Researcher: The target is a bacterial SIS domain-containing protein, possibly just one domain of it.

Target sequence: MDYKKDIAKYFERVKATIDKVSIDDLNNLLNLLNQARDNGKFVFICGNGGSASTASHYCCDFNKGISSEQESKFRFVCLSDNMPSMMAYANDFCWEEIFVGPLRNLFNPGDYVIGISGSGNSSNVIKALQYANENGGVSIGITGYDGGMIKQISQHNVHVPVMDMQISEDLHLMLDHCMMSILCKYGEQR

The starting design is a 65-residue minibinder: MDDYSGYSPDLLAMLIRAQLKKLRKAEENGDEEAARKARYFLDVLSRSSPEARRLLEEALREYRQ

Folding the sequences together gives this model.
Amino acid sequence: MDYKKDIAKYFERVKATIDKVSIDDLNNLLNLLNQARDNGKFVFICGNGGSASTASHYCCDFNKGISSEQESKFRFVCLSDNMPSMMAYANDFCWEEIFVGPLRNLFNPGDYVIGISGSGNSSNVIKALQYANENGGVSIGITGYDGGMIKQISQHNVHVPVMDMQISEDLHLMLDHCMMSILCKYGEQR
Amino acid sequence: MDDYSGYSPDLLAMLIRAQLKKLRKAEENGDEEAARKARYFLDVLSRSSPEARRLLEEALREYRQ
Repeated sequence: MDYKKDIAKYFERVKATIDKVSIDDLNNLLNLLNQARDNGKFVFICGNGGSASTASHYCCDFNKGISSEQESKFRFVCLSDNMPSMMAYANDFCWEEIFVGPLRNLFNPGDYVIGISGSGNSSNVIKALQYANENGGVSIGITGYDGGMIKQISQHNVHVPVMDMQISEDLHLMLDHCMMSILCKYGEQR
Repeated sequence: MDDYSGYSPDLLAMLIRAQLKKLRKAEENGDEEAARKARYFLDVLSRSSPEARRLLEEALREYRQ
């Protein structure tokens, strides 16, 4: 089987999608995250499936990757990392509660919530973001497709405008590494 | 087309309240784009269930008082 043309097409779509991501919106996200760090705020982050892995990866990159060499520390908390908690909320309440449930225990006014969703319509992510809106927090959506309800309700958004789940997820992780690369550079320069 | 029929009644109520708040602010500010988006999402949300339609109708009566 010869997949070479299909492989090239996928990469062409990825390149085209990269060009559509707003540099201004990503710059705003960088500054918001610096503000969270500088003010000692928690950054709660969540997503489903591949976006759960991406949310967990953000925590590694910000908490350890950037912060380990700096005096000021990021305080990322991945709500997708606690499998027993998510299973308990899904079993005893509903699927929509798996992120907002534990968030109610941990969240304080001024804290941040990042929701990662390709479709922009993941109900459990929406509930967590709307909780931040209603409780004096900062809500941030990282979306694909048309951005869905998440783009509509989030105070801030970085949008990947592509009608493809895999390419959305590729770029959502690419945003993490882009931000880490930049912040590690400026941390060294002090 | 967006479809929110799978959302719980509690989530639909939360989102309807959020969109009505956005609509009120957009109308007060003369922001026609924000108002149009809020009306679109209210329409789609209200079509998601009879409970959502009732919630919107109740909220609109209070909104216009």

Where does it sit on the target?

Modeller: On a patch of the target's helices and loops, where hydrophobic Ile126, Met149 and Ile153 lie among Glu96, Asn121, Ser123, Lys127, Gln130, Glu134, Asp146, Gly148, Lys151 and Gln152. The binder meets it with its N-terminal loop and first two helices. Every structure and outcome here is computed, and none is measured. Each round is compared with the baseline, the best design so far.

Researcher: Could L11Y boost predicted binding?

Modeller: No, it likely reduces binding sharply. The binder's Leu11, in helix 1, rests against the target's Glu96 and Ser123. With tyrosine there, the complex has no reliable predicted arrangement. The longer, rigid ring may not fit a space that suits leucine. The starting design remains the baseline.

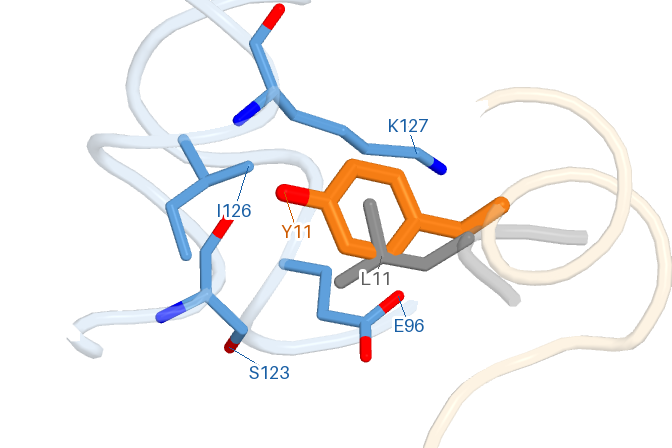
Close-up of L11Y laid onto the earlier design's pose, with the old side chain gray, the new one orange, and the target's Glu96, Ser123, Ile126 and Lys127 blue. Each close-up shows one of several predicted models, with close polar atoms joined by dashes; the text counts only contacts that most of the models share.

Researcher: Should Y7F be considered a downgrade from the baseline?

Modeller: No, it is a predicted upgrade and becomes the baseline. In the binder's N-terminal loop, Tyr7 hydrogen-bonds to the backbone of the target's Asn121 and lies against Ser123 and Ile126. Phenylalanine gives up that bond but keeps the ring contacts. Elsewhere, the binder's Leu11 takes over from Met14 in touching the target's Lys127, and the binder's Phe41 reaches the target's Gly148. Perhaps the hydroxyl's bond does not repay the cost of shedding water, and the plain ring settles better.

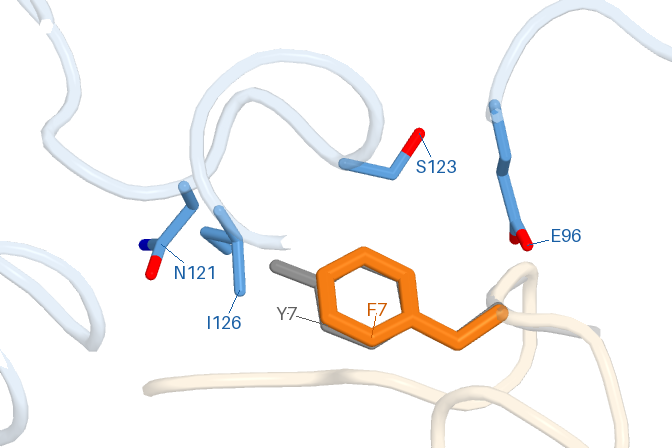
Close-up of Y7F with the target's Glu96, Asn121, Ser123 and Ile126.

Researcher: Does F7V+F41R show enhanced predicted affinity?

Modeller: No, it is predicted to be greatly diminished, and no dependable pose emerges. The binder loses the Phe7 ring from the target's Ser123 and Ile126, and the Phe41 ring, in helix 2, from the target's Gly148, Met149 and Gln152. Valine is much shorter, and arginine brings charge to a hydrophobic contact. Either could be responsible, and both are discarded.

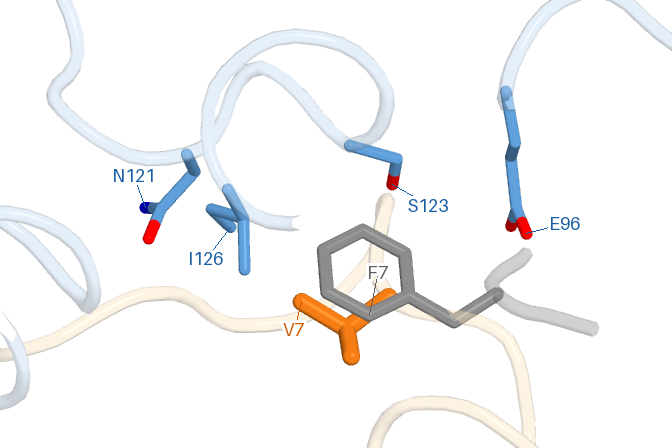
Close-up of F7V with the target's Glu96, Asn121, Ser123 and Ile126.

Researcher: Could A18V+L56Y strengthen binding in the model?

Modeller: Yes, it likely does, and both mutations join Y7F in the baseline. The binder's Ala18, in helix 1, only grazes the target's Gln130, while valine also brushes Ile153. Binder position 56, in helix 3, makes no lasting target contact as leucine or tyrosine. Valine may add a little hydrophobic cover, or tyrosine may affect the binder's own fold, but the credit cannot be divided.

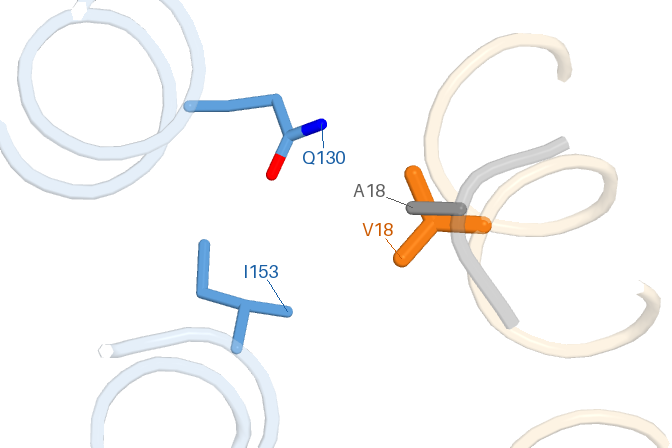
Close-up of A18V with the target's Gln130 and Ile153.

Researcher: Would V18S+K37Y count as a downgrade?

Modeller: Yes, a predicted downgrade, so the baseline stays. Serine at binder position 18 keeps valine's light contact with the target's Gln130 and Ile153, but is smaller and polar. In the binder's helix 2, Lys37 sits near the target's like-charged Lys151, and tyrosine removes that pairing and skims the target's Gln152. Lost hydrophobic surface at 18 could outweigh any electrostatic relief, though the tyrosine could equally be at fault.

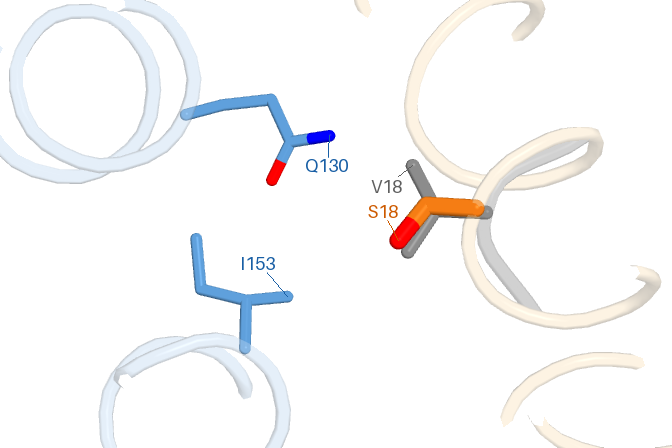
Close-up of V18S with the target's Gln130 and Ile153.

Researcher: Is affinity expected to rise with N29A+L45F?

Modeller: No, it is expected to fall steeply, and the pair is dropped. Binder position 29, in helix 1, stays clear of the target either way. At position 45, in helix 2, phenylalanine touches the target's Met149 just as leucine does. The losses are elsewhere: the binder's Asp2 and Gln19 lose hydrogen bonds to the target's Asn121 and Gln152, respectively, and the binder's Leu15 leaves the target's Ile126. That suggests a shifted fit, though this round alone cannot say which mutation causes it.

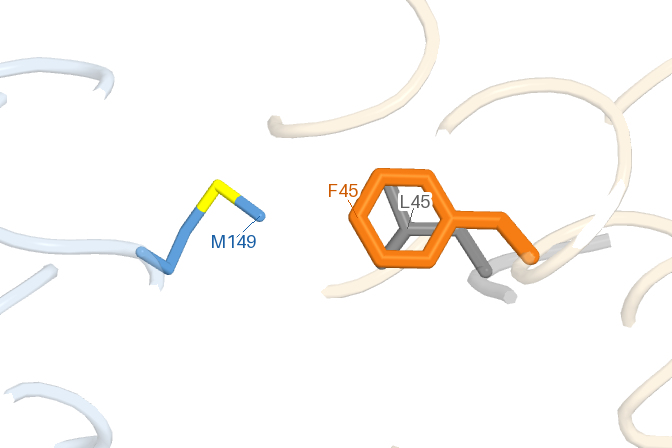
Close-up of L45F with the target's Met149.

Researcher: Might K22A+L45F boost predicted binding?

Modeller: No, it likely weakens binding greatly, and neither is kept. The binder's Lys22, in helix 1, lies along the target's Gln152 and hydrogen-bonds to its backbone, and alanine is too short to do either. The binder's Phe45 still meets the target's Met149, but the bond from binder Asp2 to target Asn121 goes, as does the contact of binder Phe41 with target Gly148. With L45F present, the cost of losing the lysine is unclear.

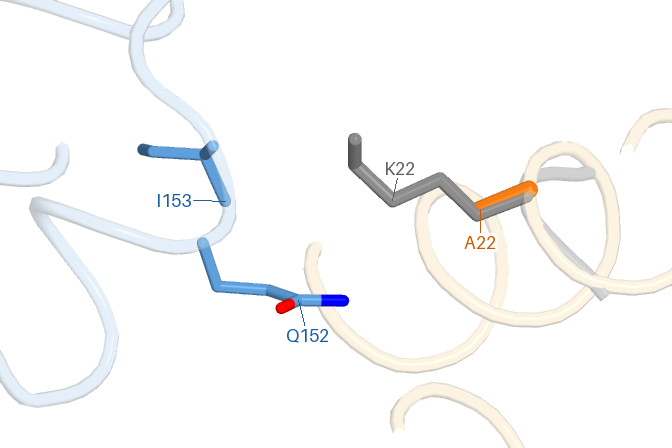
Close-up of K22A with the target's Gln152 and Ile153.

Researcher: Is L45F alone a step down from the baseline?

Modeller: Yes, a large predicted step down, so Leu45 stays. Contact with the target's Met149 survives, but the binder's Asp2, Leu11 and Leu15 lose their links to the target's Asn121, Lys127 and Ile126, respectively. The bulkier ring probably nudges the binder out of its close fit. This mutation could by itself account for both pairs that contain it.

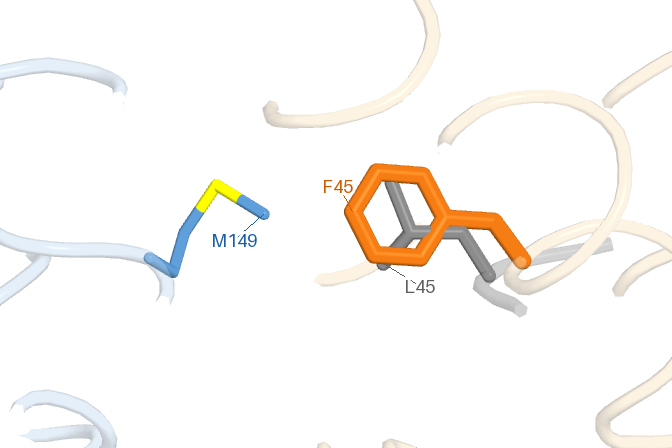
Close-up of L45F with the target's Met149.

Researcher: Does N29A alone enhance the modelled affinity?

Modeller: No, the modelled affinity is comparable, and the baseline is unchanged. Neither asparagine nor alanine at this binder position engages the target, which again points to L45F as the damaging half of their pair.

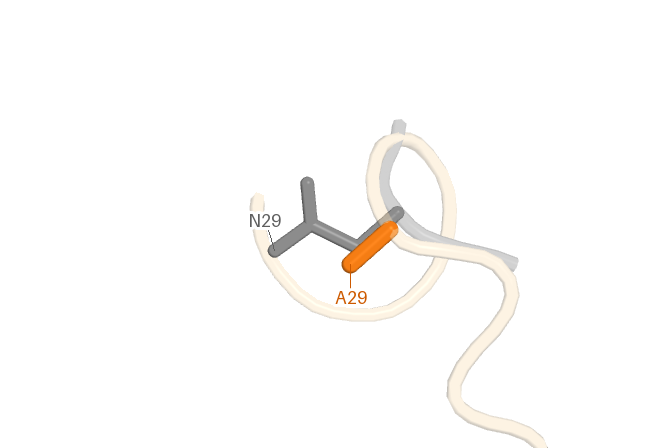
Close-up of N29A, with no target residue near enough to be drawn.

Researcher: Could D2P improve predicted binding?

Modeller: No, binding likely stays level, so Asp2 is retained. In the baseline, this binder loop residue hydrogen-bonds to the target's Asn121 but sits near the target's Asp146, another negative charge. Proline removes both the bond and the repulsion, and only brushes Asn121. The effects may cancel, or both may be minor at a flexible chain end. Losing that bond is therefore unlikely to explain L45F on its own.

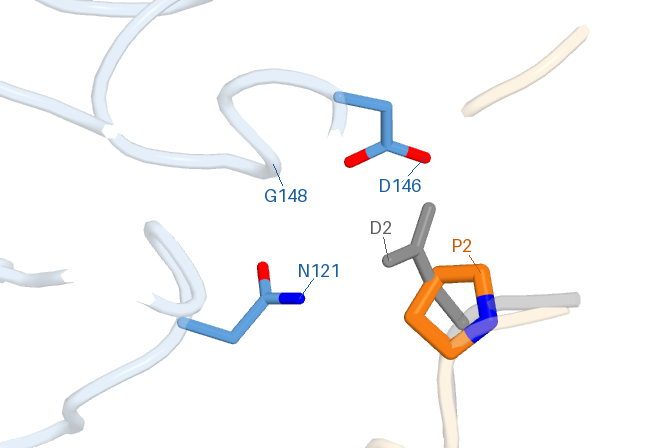
Close-up of D2P with the target's Asn121, Asp146 and Gly148.

Researcher: Should we regard F7H as a downgrade?

Modeller: Yes, a severe one in the predictions, and it is set aside. The binder's Phe7 covers the target's Ser123 and Ile126, whereas histidine leaves no trustworthy pose. It is aromatic, but smaller and much more polar. Since tyrosine is tolerated and phenylalanine is preferred, this spot seems to want a large hydrophobic ring.

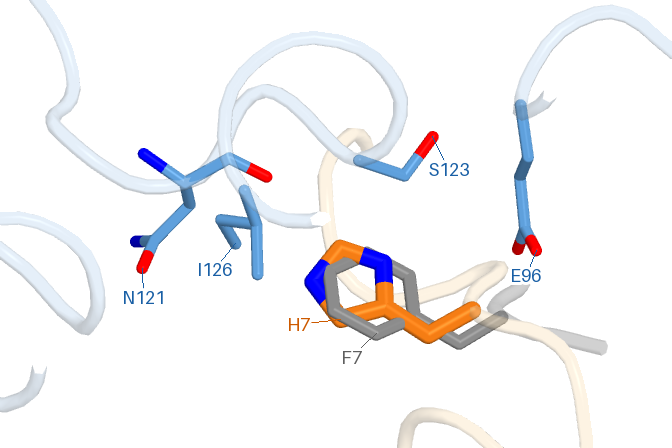
Close-up of F7H with the target's Glu96, Asn121, Ser123 and Ile126.

Researcher: Does F41V show higher predicted affinity than the baseline?

Modeller: No, its predicted affinity is far lower, so Phe41 stays. Valine still touches the target's Met149 and Gln152 but no longer reaches Gly148. The binder's Gln19 also loses its hydrogen bond and packing with the target's Gln152, and the binder's Asp2 its bond to the target's Asn121. The broad ring seems to fill space and help seat the neighbouring helix, which hydrophobicity alone does not achieve.

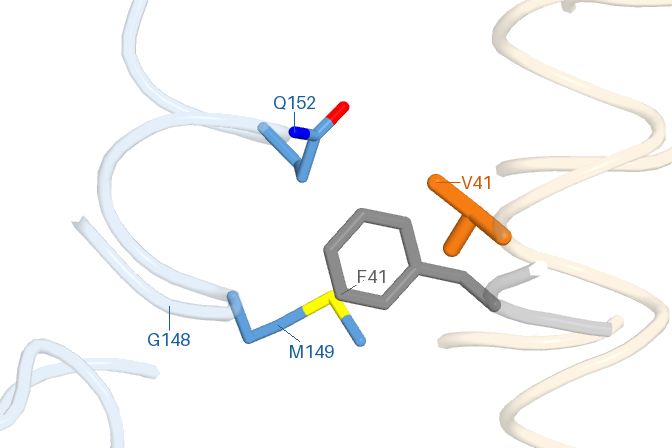
Close-up of F41V with the target's Gly148, Met149 and Gln152.

Researcher: Could D10E+N29A tighten binding in the model?

Modeller: No, binding likely stays about the same, and the baseline holds. The binder's Asp10, in helix 1, has no persistent partner on the target, while the longer glutamate forms a salt bridge with the target's Lys127. The binder's Ala29 remains away from the interface. The bridge brings no evident gain.

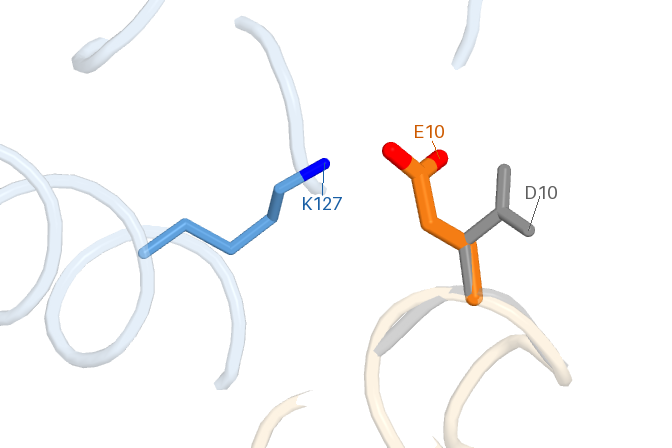
Close-up of D10E with the target's Lys127.

Researcher: Would M14H+K37Q be a step down?

Modeller: Yes, a big predicted step down, and neither is carried forward. The binder's Met14, in helix 1, leans on the target's Gln130. Histidine keeps that contact and adds hydrogen bonds to the target's Gln130 and Glu134. Glutamine at binder position 37 removes the like charge near the target's Lys151 and bonds to Gln152. Yet the binder's Leu15 no longer nestles against the target's Ile126, nor its Gln19 against the target's Gln152. The new polar bonds may come at the expense of packing, but neither mutation can be singled out.

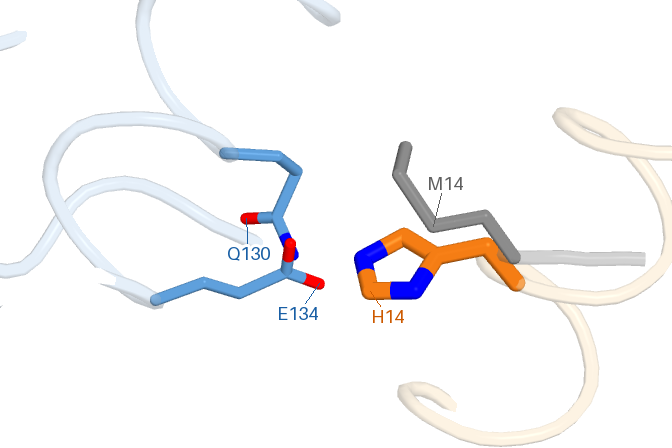
Close-up of M14H with the target's Gln130 and Glu134.

Researcher: Does D10E by itself enhance predicted affinity?

Modeller: No, predicted affinity is comparable, so it is not adopted. The binder's glutamate again bridges to the target's Lys127, which aspartate does not. Water competes well for exposed charges, and ordering two flexible side chains has a cost, so the net gain may be negligible.

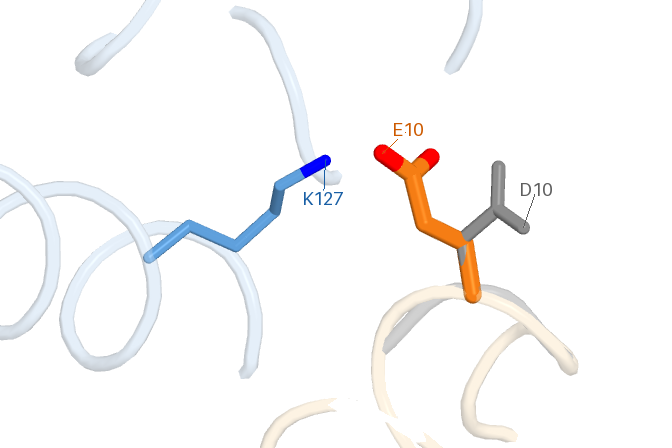
Close-up of D10E with the target's Lys127.

Researcher: Which design is best overall?

Modeller: The one carrying Y7F+A18V+L56Y. It is predicted to be far better than the start, and its interface is modelled with confidence.

Final sequence: MDDYSGFSPDLLAMLIRVQLKKLRKAEENGDEEAARKARYFLDVLSRSSPEARRLYEEALREYRQ

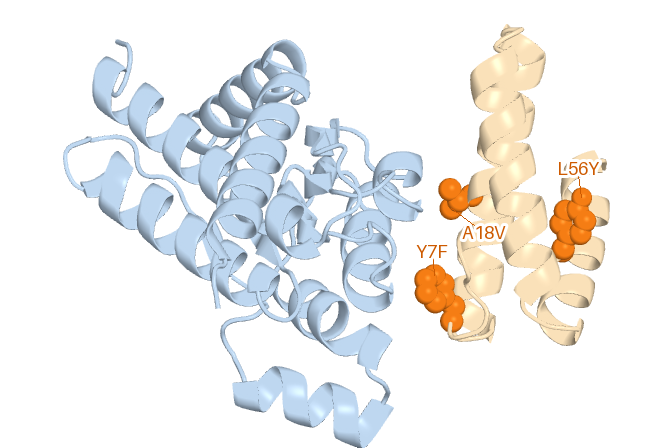
The whole final complex, with the target pale blue, the binder pale orange, and the side chains that differ from the start as orange spheres.

Researcher: What does this target want from a binder?

Modeller: The predictions favor closely fitted hydrophobic side chains. On the binder, that means phenylalanine at 7 over the target's Ser123 and Ile126, leucine at 11 against Glu96, Ser123 and Lys127, phenylalanine at 41 across Gly148, Met149 and Gln152, and leucine at 45 on Met149. Val18 and Tyr56 are favored as a pair.

The binder's Tyr4, Ser8, Leu15 and Gln19 are never mutated, so their importance is untested, and Met14 and Lys22 change only in pairs. In the model, Leu15 spans the target's Ile126 and Met149, and Met14 meets its Gln130. Tyr4 hydrogen-bonds to the target's Asn121, Ser8 to its Glu96, and Gln19 and Lys22 to its Gln152.

Binder positions 2, 10 and 29 tolerate the substitutions tried. The predictions argue against bulky rings at 11 or 45, a smaller polar ring at 7, a small side chain at 41, and new hydrogen bonds that come with lost packing.